The target is the competence protein CoiA from Clostridia, possibly a single domain of it.

Target sequence: MEYALTADHHRVHALDAEKGQEYYCPVCGNQVIPRQGEVNSWHFAHVTSCVDDWKYDMSEWHRNWQNRFPESTREVVIEYKGESHRADILTGGYVIEFQHSPITSTEFERRNLFYTKAGYKVTYA

Starting nanobody, numbered sequentially along the chain: QVQLVESGGGLVQAGGSLRLSCAASGFTLSRGHIAWYRQAPGKEREWVAAIFKGSGITKYADSVKGRFTISRDNAKNTVYLQMNSLKPEDTAVYYCYVLGTLEYWGQGTQVTVSA

The predicted pose of the binder on its target:
């Protein structure tokens, strides 16, 4: 997770995170902390767990694809009927997912249904 | 269509109390990150209080901490700002803000605190 919320609900990238500031998960609202190691591995990690049970790719491959899109389109939280998840890219009514790791066909269909019920078209790369 | 309607503003003497309400339609408030902002004449809009979706964690600007309380009534789809020990410096238009997939703002309600 490369983006978190400040107390006033502003979105901040992990590279811009300040020491001593409090950050919160955009999906679940629980506290997160910045992990600042190698430049391409900077992210926010939950202090506890997240309610979003989807597994998200944090690889350099996935990050390089996301970085080809405007920052405002990256890691957009979509909410539908009490369920919230992070889209890799949301632009023009389209969700674009960069799927590198294997997922089951059941999980793939579950994710597609979520986005389509929320009113979006889905494309996989 | 999402609508946020603030109410409860008015004129009150210093030391008094008001409760602001923000009623939502087209959006379930428990599914969004909710905040109150305010803007005094000639000043930039500033954050006042927040409640996070899921966790229900509340946060306050230093200027209002201990005097203001944000809360949510999910059955009424309404968020509140209880404002106690009001000061003339609290005079502003108060805005309800919701962050879901998109950002939503209410129309604002005027709060005026007389000395």
């Amino acid at each position: 997770m490369e983006y978190a919320l400040t107390a006033d609900h502003h979105r901040v990238h992990a590279l811009d995170a300040e020491k001593g500031q409090e950050y919160y998960c955009p999906v679940c609202g629980n506290q997160v902390i910045p992990r600042q190691g190698e430049v391409n591995s900077w992210h926010f990690a939950h202090v506890t767990s997240c309610v979003d049970d989807w597994k998200y790719d944090m690889s350099e491959w996935h990050r390089n694809w996301q970085n080809r899109f405007p920052e405002s389109t990256r890691e957009v939280v979509i909410e539908y009927k009490g369920e919230s998840h992070r889209a890799d890219i949301l632009t023009g009514g389209y969700v674009i997912e960069f799927q590198h790791s294997p997922i089951t066909s059941t999980e793939f269909e579950r994710r597609n249904l979520f986005y389509t019920k929320a009113g979006y078209k889905v494309t996989y790369a | 269509q999402v609508q946020l309607v603030e109410s409860g503003g008015g004129l009150v003497q210093a030391g008094g109390s008001l409760r602001l309400s923000c009623a939502a339609s087209g959006f379930t408030l428990s599914r969004g990150h909710i905040a109150w902002y305010r803007q005094a004449p000639g000043k930039e809009r500033e954050w006042v209080a927040a409640i996070f979706k899921g966790s229900g964690i509340t946060k306050y600007a230093d200027s209002v901490k201990g005097r203001f309380t944000i809360s949510r009534d999910n059955a009424k789809n309404t968020v509140y700002l209880q404002m106690n020990s009001l000061k003339p410096e609290d005079t502003a238009v108060y805005y309800c803000y919701v962050l879901g997939t998109l950002e939503y703002w209410g129309q604002g309600t005027q709060v005026t605190v007389s000395a």

All structures and binding effects here are computed estimates, and none has been tested experimentally.

## Trial 1: Two aromatics

Problem: What should we expect from F to L at position 52 and Y to S at position 97 of the binder?

Solution: Probably much weaker binding, so the starting design remains the reference, our best so far. Binder F52 lies against target L5, A7, H9, Y24 and G29, while binder Y97 meets target H9. Without these rings the binder cannot be placed reliably, and either loss could be responsible.

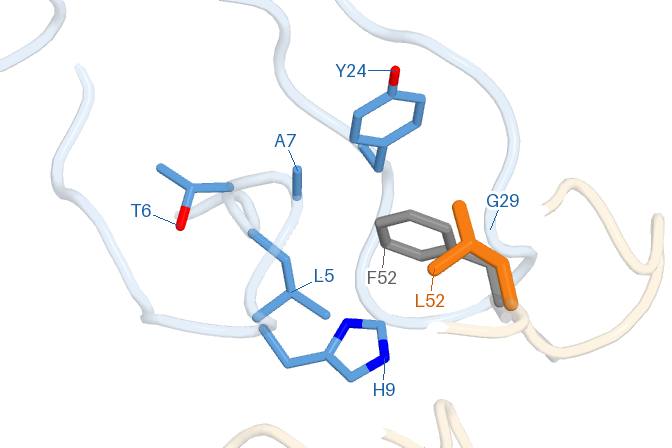
F to L at position 52, overlaid on the earlier pose (old side chain gray, new orange), with target residues including Y24 and G29 in blue. Dashes in these pictures mark polar contacts in a single prediction; only those that persist from model to model count as bonds in the text.

## Trial 2: Position 54

Problem: Is G to D at position 54 likely to hurt the interaction?

Solution: No, it is predicted to help, and this becomes the reference. Glycine only grazes target C28. Aspartate packs against target C28 and V51 and forms a backbone-to-backbone hydrogen bond with C28. Binder K53 also trades packing on target V27 for a bond to its backbone. The gain may owe more to a better-seated loop than to charge.

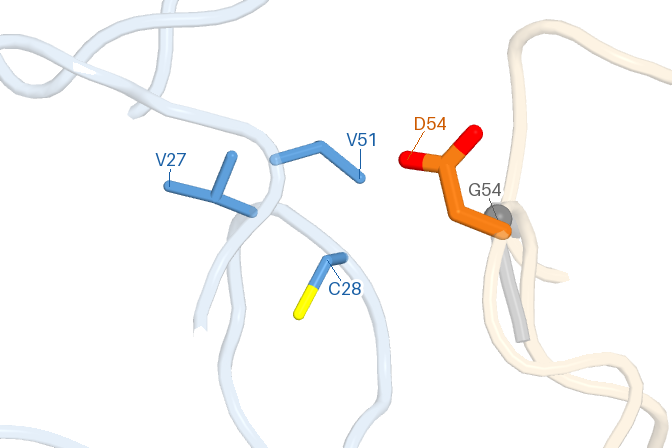
G to D at position 54, beside target V27, C28 and V51.

## Trial 3: CDR1 and CDR2

Problem: Which way does binding move with H to R at position 33, A to I at position 35 and F to I at position 52?

Solution: Sharply downward in the prediction, with no dependable pose. In the reference, binder H33 bonds to the backbone of target P26, and binder A35 skims target H9. Larger residues might crowd this area, but losing the binder's F52 ring could be enough.

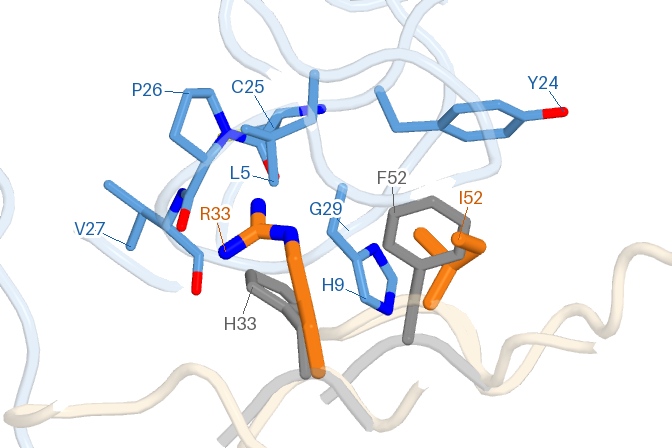
H to R at position 33 and F to I at position 52, overlaid on the earlier pose near target H9, Y24 and P26.

## Trial 4: Position 34

Problem: Is I to Q at position 34 worth making?

Solution: Not for binding, as little change is expected, and the reference stays. Both residues bond to target H9 through their backbone, which may be why the side chain matters little. An added bond from the binder's I51 backbone to that histidine brings no clear benefit.

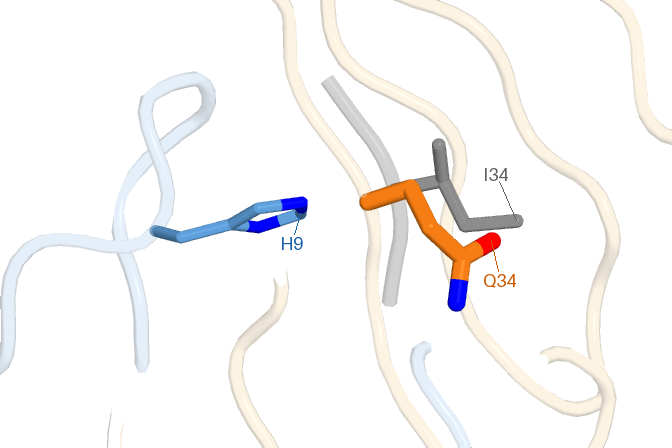
I to Q at position 34, beside target H9.

## Trial 5: Asparagines in CDR3

Problem: True or false: Y to N at position 97 with T to N at position 101 favors binding.

Solution: False. Predicted binding falls steeply, and no convincing pose emerges. Binder Y97 normally rests on target H9, while binder T101 packs against target I78 and bonds to the E79 backbone. Asparagine offers less nonpolar surface, which could undermine either contact.

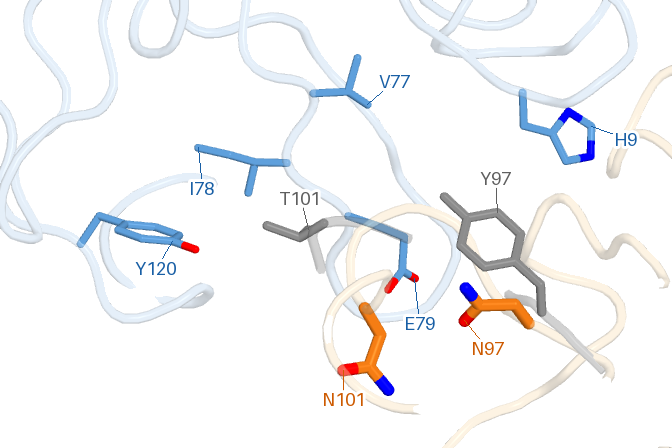
Y to N at position 97 and T to N at position 101, overlaid on the earlier pose near target H9, I78 and E79.

## Trial 6: Positions 31, 34 and 51

Problem: Is combining R to Y at position 31, I to Q at position 34 and I to L at position 51 a downgrade?

Solution: No, it is a predicted upgrade, and all three enter the reference. Tyrosine gives up the salt bridge to target E79 but still covers target E79, K81 and G82. A neutral ring may suit this patch of mixed charge, though no substitution is isolated. Binder positions 34 and 51 keep their contacts.

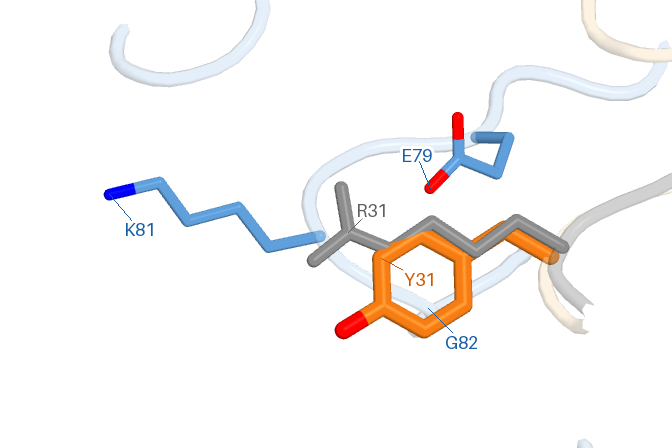
R to Y at position 31, against target E79, K81 and G82.

## Trial 7: Position 103

Problem: What is the expected outcome of E to S at position 103?

Solution: Probably unchanged binding, and the reference keeps E103. Neither residue makes lasting contact with the target, so removing the charge presumably goes unfelt.

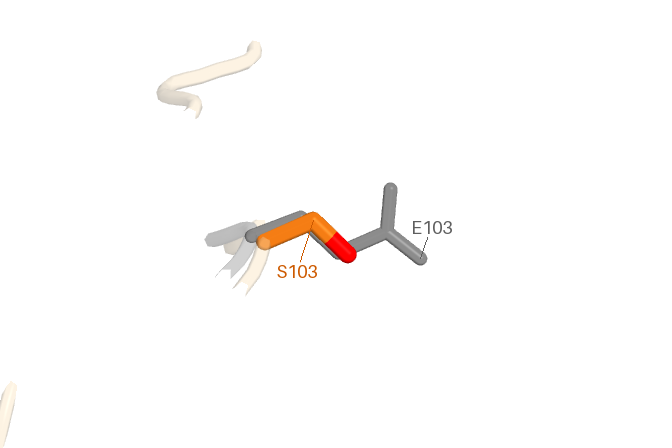
E to S at position 103, with no target residue near enough to draw.

## Trial 8: Position 99

Problem: Would L to Q at position 99 harm the interaction?

Solution: No, it probably stays about the same, and leucine is retained. Leucine packs against target L5, whereas glutamine just brushes target L5 and H9. That hydrophobic contact seems to contribute little.

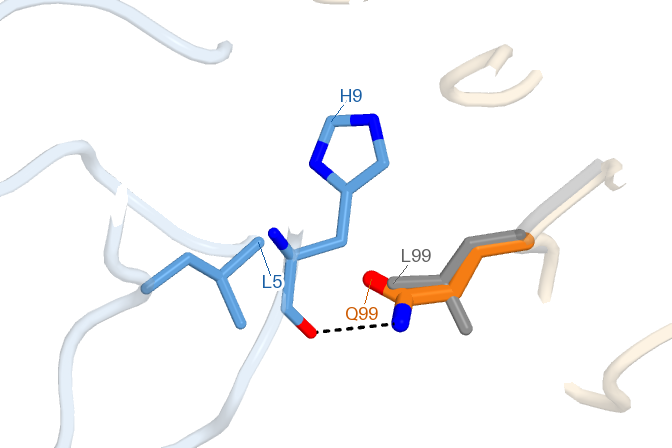
L to Q at position 99, near target L5 and H9.

## Trial 9: A charge at position 52

Problem: In which direction does F to R at position 52 move binding?

Solution: Far downward, by prediction. The phenyl ring sits among target L5, A7, H9, Y24 and G29, and replacing it alone leaves no trustworthy pose. A flexible, charged side chain is probably a poor match for this largely nonpolar surface.

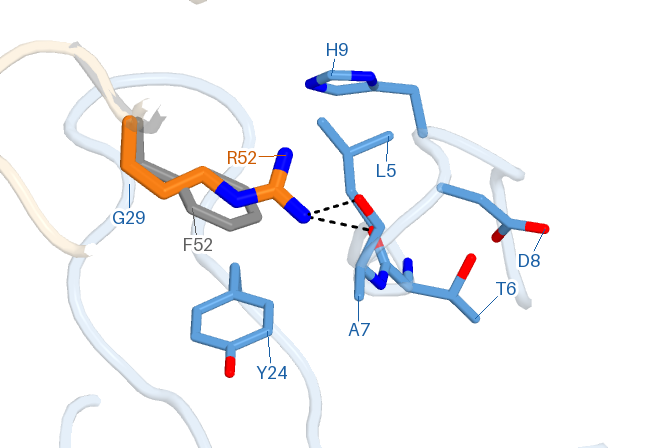
F to R at position 52, with target L5, A7, H9, Y24 and G29.

## Trial 10: Positions 31, 51 and 54

Problem: How about Y to R at position 31, L to I at position 51 and D to G at position 54. Worth it?

Solution: Probably not, since binding is predicted to fall a long way. Arginine regains its salt bridge with target E79, but binder positions 54 and 55 both lose their backbone bonds to target C28, along with nearby packing. Hydrogen bonds gained elsewhere apparently cannot compensate.

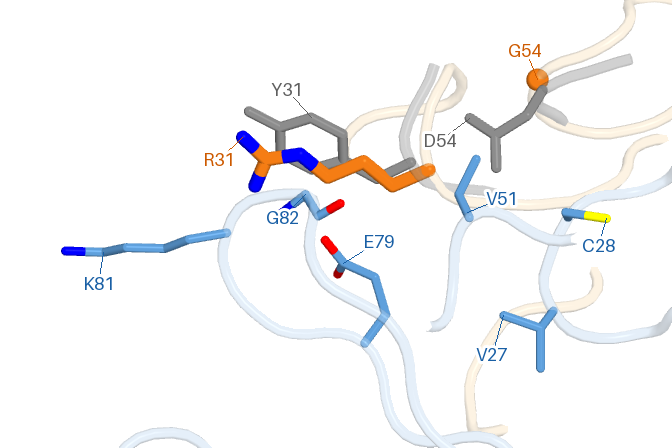
Y to R at position 31 and D to G at position 54, with target C28, V51, E79 and K81.

## Trial 11: Two small residues

Problem: True or false: A to T at position 50 with G to A at position 100 favors binding.

Solution: True in the model, and both join the reference. Threonine keeps alanine's contact with target H9 and adds a hydrogen bond to the target's A7 backbone, which binder W47 now bonds to as well. Binder A100 only grazes target V77 and E79. The new bonds may outweigh losses such as binder Q34's bond to target H9, but either substitution could contribute.

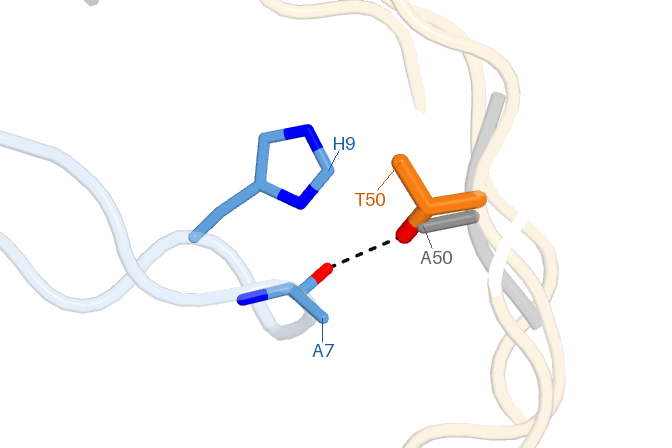
A to T at position 50, beside target A7 and H9.

## Trial 12: Positions 31, 34 and 54

Problem: Should Y to R at position 31, Q to I at position 34 and D to G at position 54 count as a downgrade?

Solution: Yes, a predicted downgrade. Binder position 34 hardly reaches target H9 either way. Glycine loses the bond to target C28 and the packing on target V51, and again the restored salt bridge to target E79 does not appear to cover the cost.

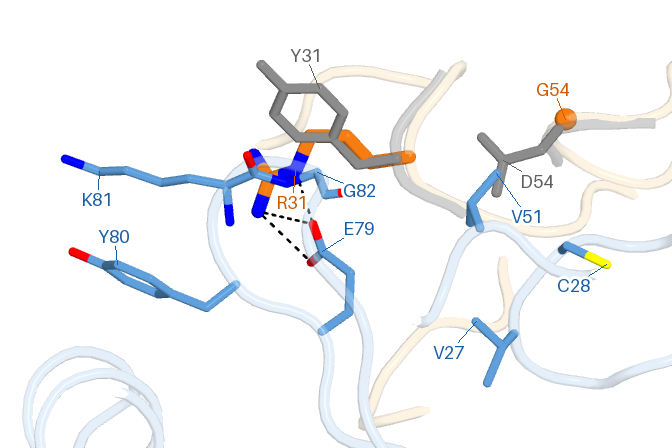
Y to R at position 31 and D to G at position 54, near target C28, V51 and E79.

## Trial 13: A hydroxyl at position 52

Problem: What should we expect from F to Y at position 52?

Solution: Probably greatly diminished binding. The binder shifts, and the ring leaves target Y24 and G29 for target V51, D53 and E83, bonding to the target's S84 backbone. This suggests that the original site cannot accommodate even one added hydroxyl.

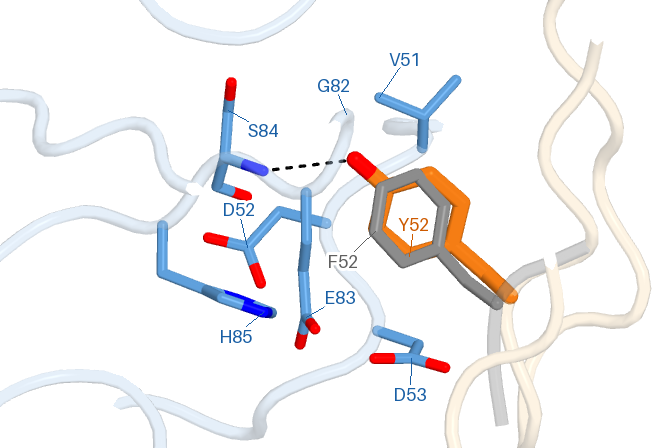
F to Y at position 52, with the old binder overlaid on the new pose near target V51, D53, E83 and S84.

## Trial 14: Positions 31 and 50

Problem: Are Y to R at position 31 and T to A at position 50 likely to hurt?

Solution: Yes, weaker binding is predicted. The salt bridge to target E79 returns, but both hydrogen bonds to the target's A7 backbone disappear. That fits a useful role for binder T50, although its effect cannot be separated from that of Y31.

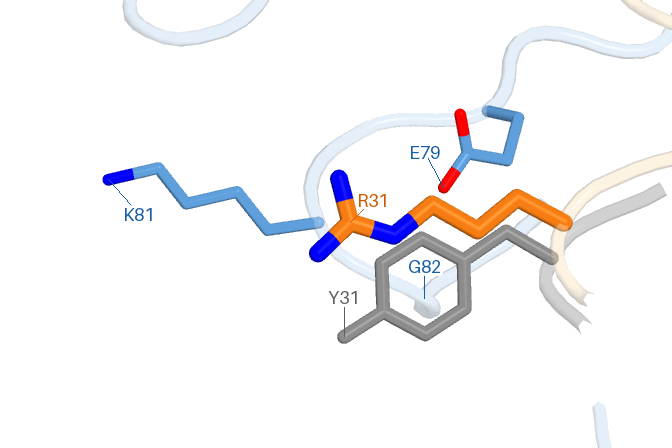
Y to R at position 31, against target E79, K81 and G82.

## Trial 15: Positions 31, 54 and 55

Problem: Where does binding go with Y to R at position 31, D to A at position 54 and S to N at position 55?

Solution: Steeply downward in the model. Arginine pairs with target E79 but leaves target K81 and G82. Alanine holds the backbone bond to target C28 but loses target V51. Asparagine gives up serine's bonds to target C28 and G29 and merely brushes target N30. The damage may be cumulative.

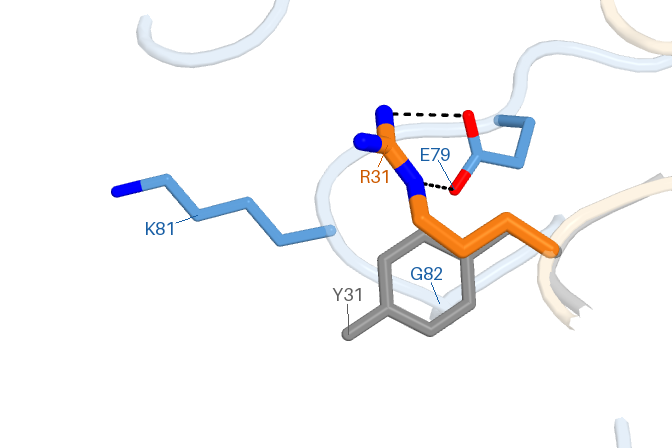
Y to R at position 31, with target E79, K81 and G82.

## Trial 16: Branched residues in CDR1

Problem: Is F to T at position 27 with Y to I at position 31 worth a try?

Solution: Probably not, as binding is expected to drop. Binder position 27 loses only a faint touch on target E79. Isoleucine still meets E79 but misses target K81 and G82, perhaps because it lacks tyrosine's reach.

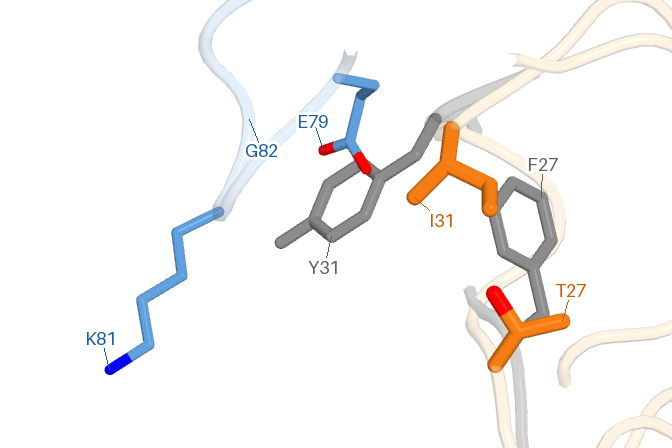
F to T at position 27 and Y to I at position 31, near target E79, K81 and G82.

## Trial 17: A methyl at position 55

Problem: True or false: S to T at position 55 favors binding.

Solution: False, it is predicted to weaken binding. Serine bonds to the backbones of target C28 and G29 and packs against G29 and N30. Threonine retains only the N30 contact, and binder I57 comes off target Y24. Since asparagine also loses those bonds, space here seems tight.

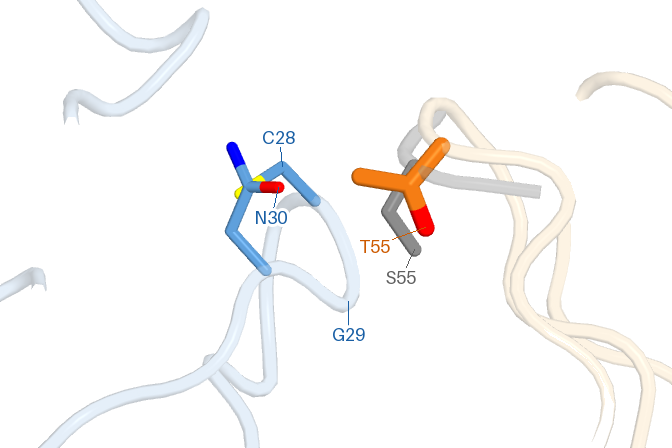
S to T at position 55, beside target C28, G29 and N30.

## Trial 18: Positions 31 and 52

Problem: Is Y to M at position 31 with F to V at position 52 a step down from the reference?

Solution: Yes, a large predicted one, with no reliable placement of the binder. One ring had covered target E79, K81 and G82, the other target Y24 and G29. Earlier trials make valine the stronger suspect, though methionine may contribute.

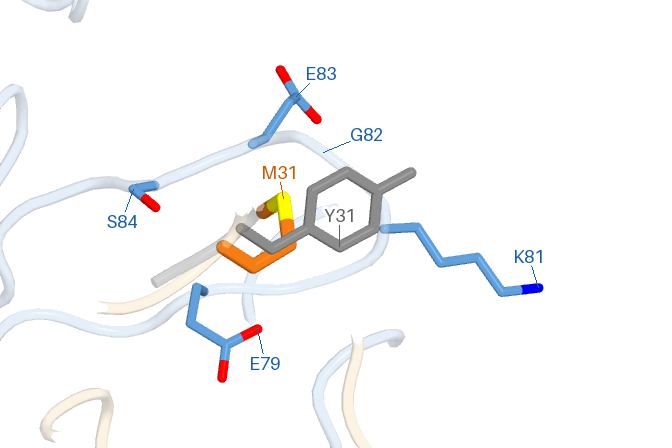
Y to M at position 31, with target E79, K81 and G82.

## Trial 19: Positions 27, 50 and 101

Problem: What is the likely result of F to Y at position 27, T to L at position 50 and T to V at position 101?

Solution: Much poorer predicted binding, and the pose is too uncertain to read. Binder F27 scarcely touches the target in the reference, but the two threonines bond to the backbones of target A7 and E79. Leucine and valine lack the hydroxyl, which is a plausible cause.

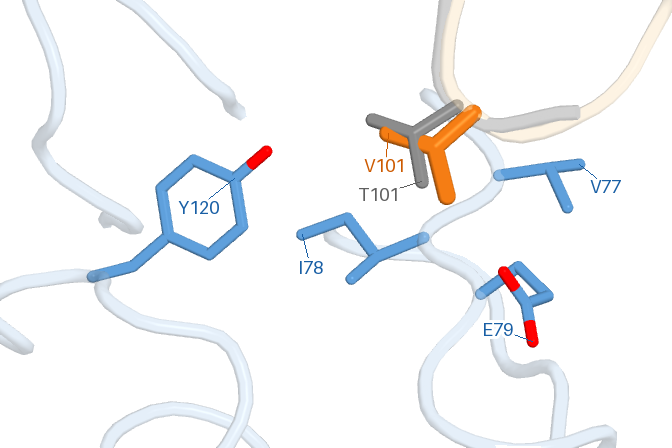
T to V at position 101, overlaid on the earlier pose near target V77, I78, E79 and Y120.

## What this target wants

The best design is the reference set in trial 11: QVQLVESGGGLVQAGGSLRLSCAASGFTLSYGHQAWYRQAPGKEREWVATLFKDSGITKYADSVKGRFTISRDNAKNTVYLQMNSLKPEDTAVYYCYVLATLEYWGQGTQVTVSA

It carries Y31, Q34, T50, L51, D54 and A100 in place of the starting residues. It is predicted to bind far better than the start, with moderate confidence in the modeled interface.

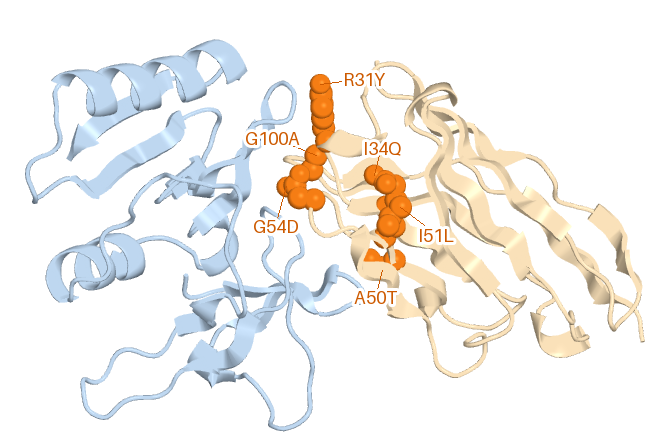
The final complex, with the target pale blue, the binder pale orange and the substituted side chains as orange spheres.

Above all, the predictions favor phenylalanine at binder position 52, against target Y24 and G29. Arginine and tyrosine each fare badly on their own, as does every combination with an aliphatic residue there. Nearby, they favor binder D54 and a small S55, which hold the loop against the backbone of target C28 and G29.

With less certainty, because the evidence comes from combined substitutions, they favor binder Y31 across target E79, K81 and G82, and binder Y97 on target H9. The same goes for threonines at binder positions 50 and 101, bonding to the target's backbone. Binder positions 34, 99 and 103 tolerate the substitutions tried.

The modeled results argue against glycine at binder position 54, extra bulk at 55, hydrophobic replacement of both threonines, and trading Y31 for arginine just to gain a salt bridge.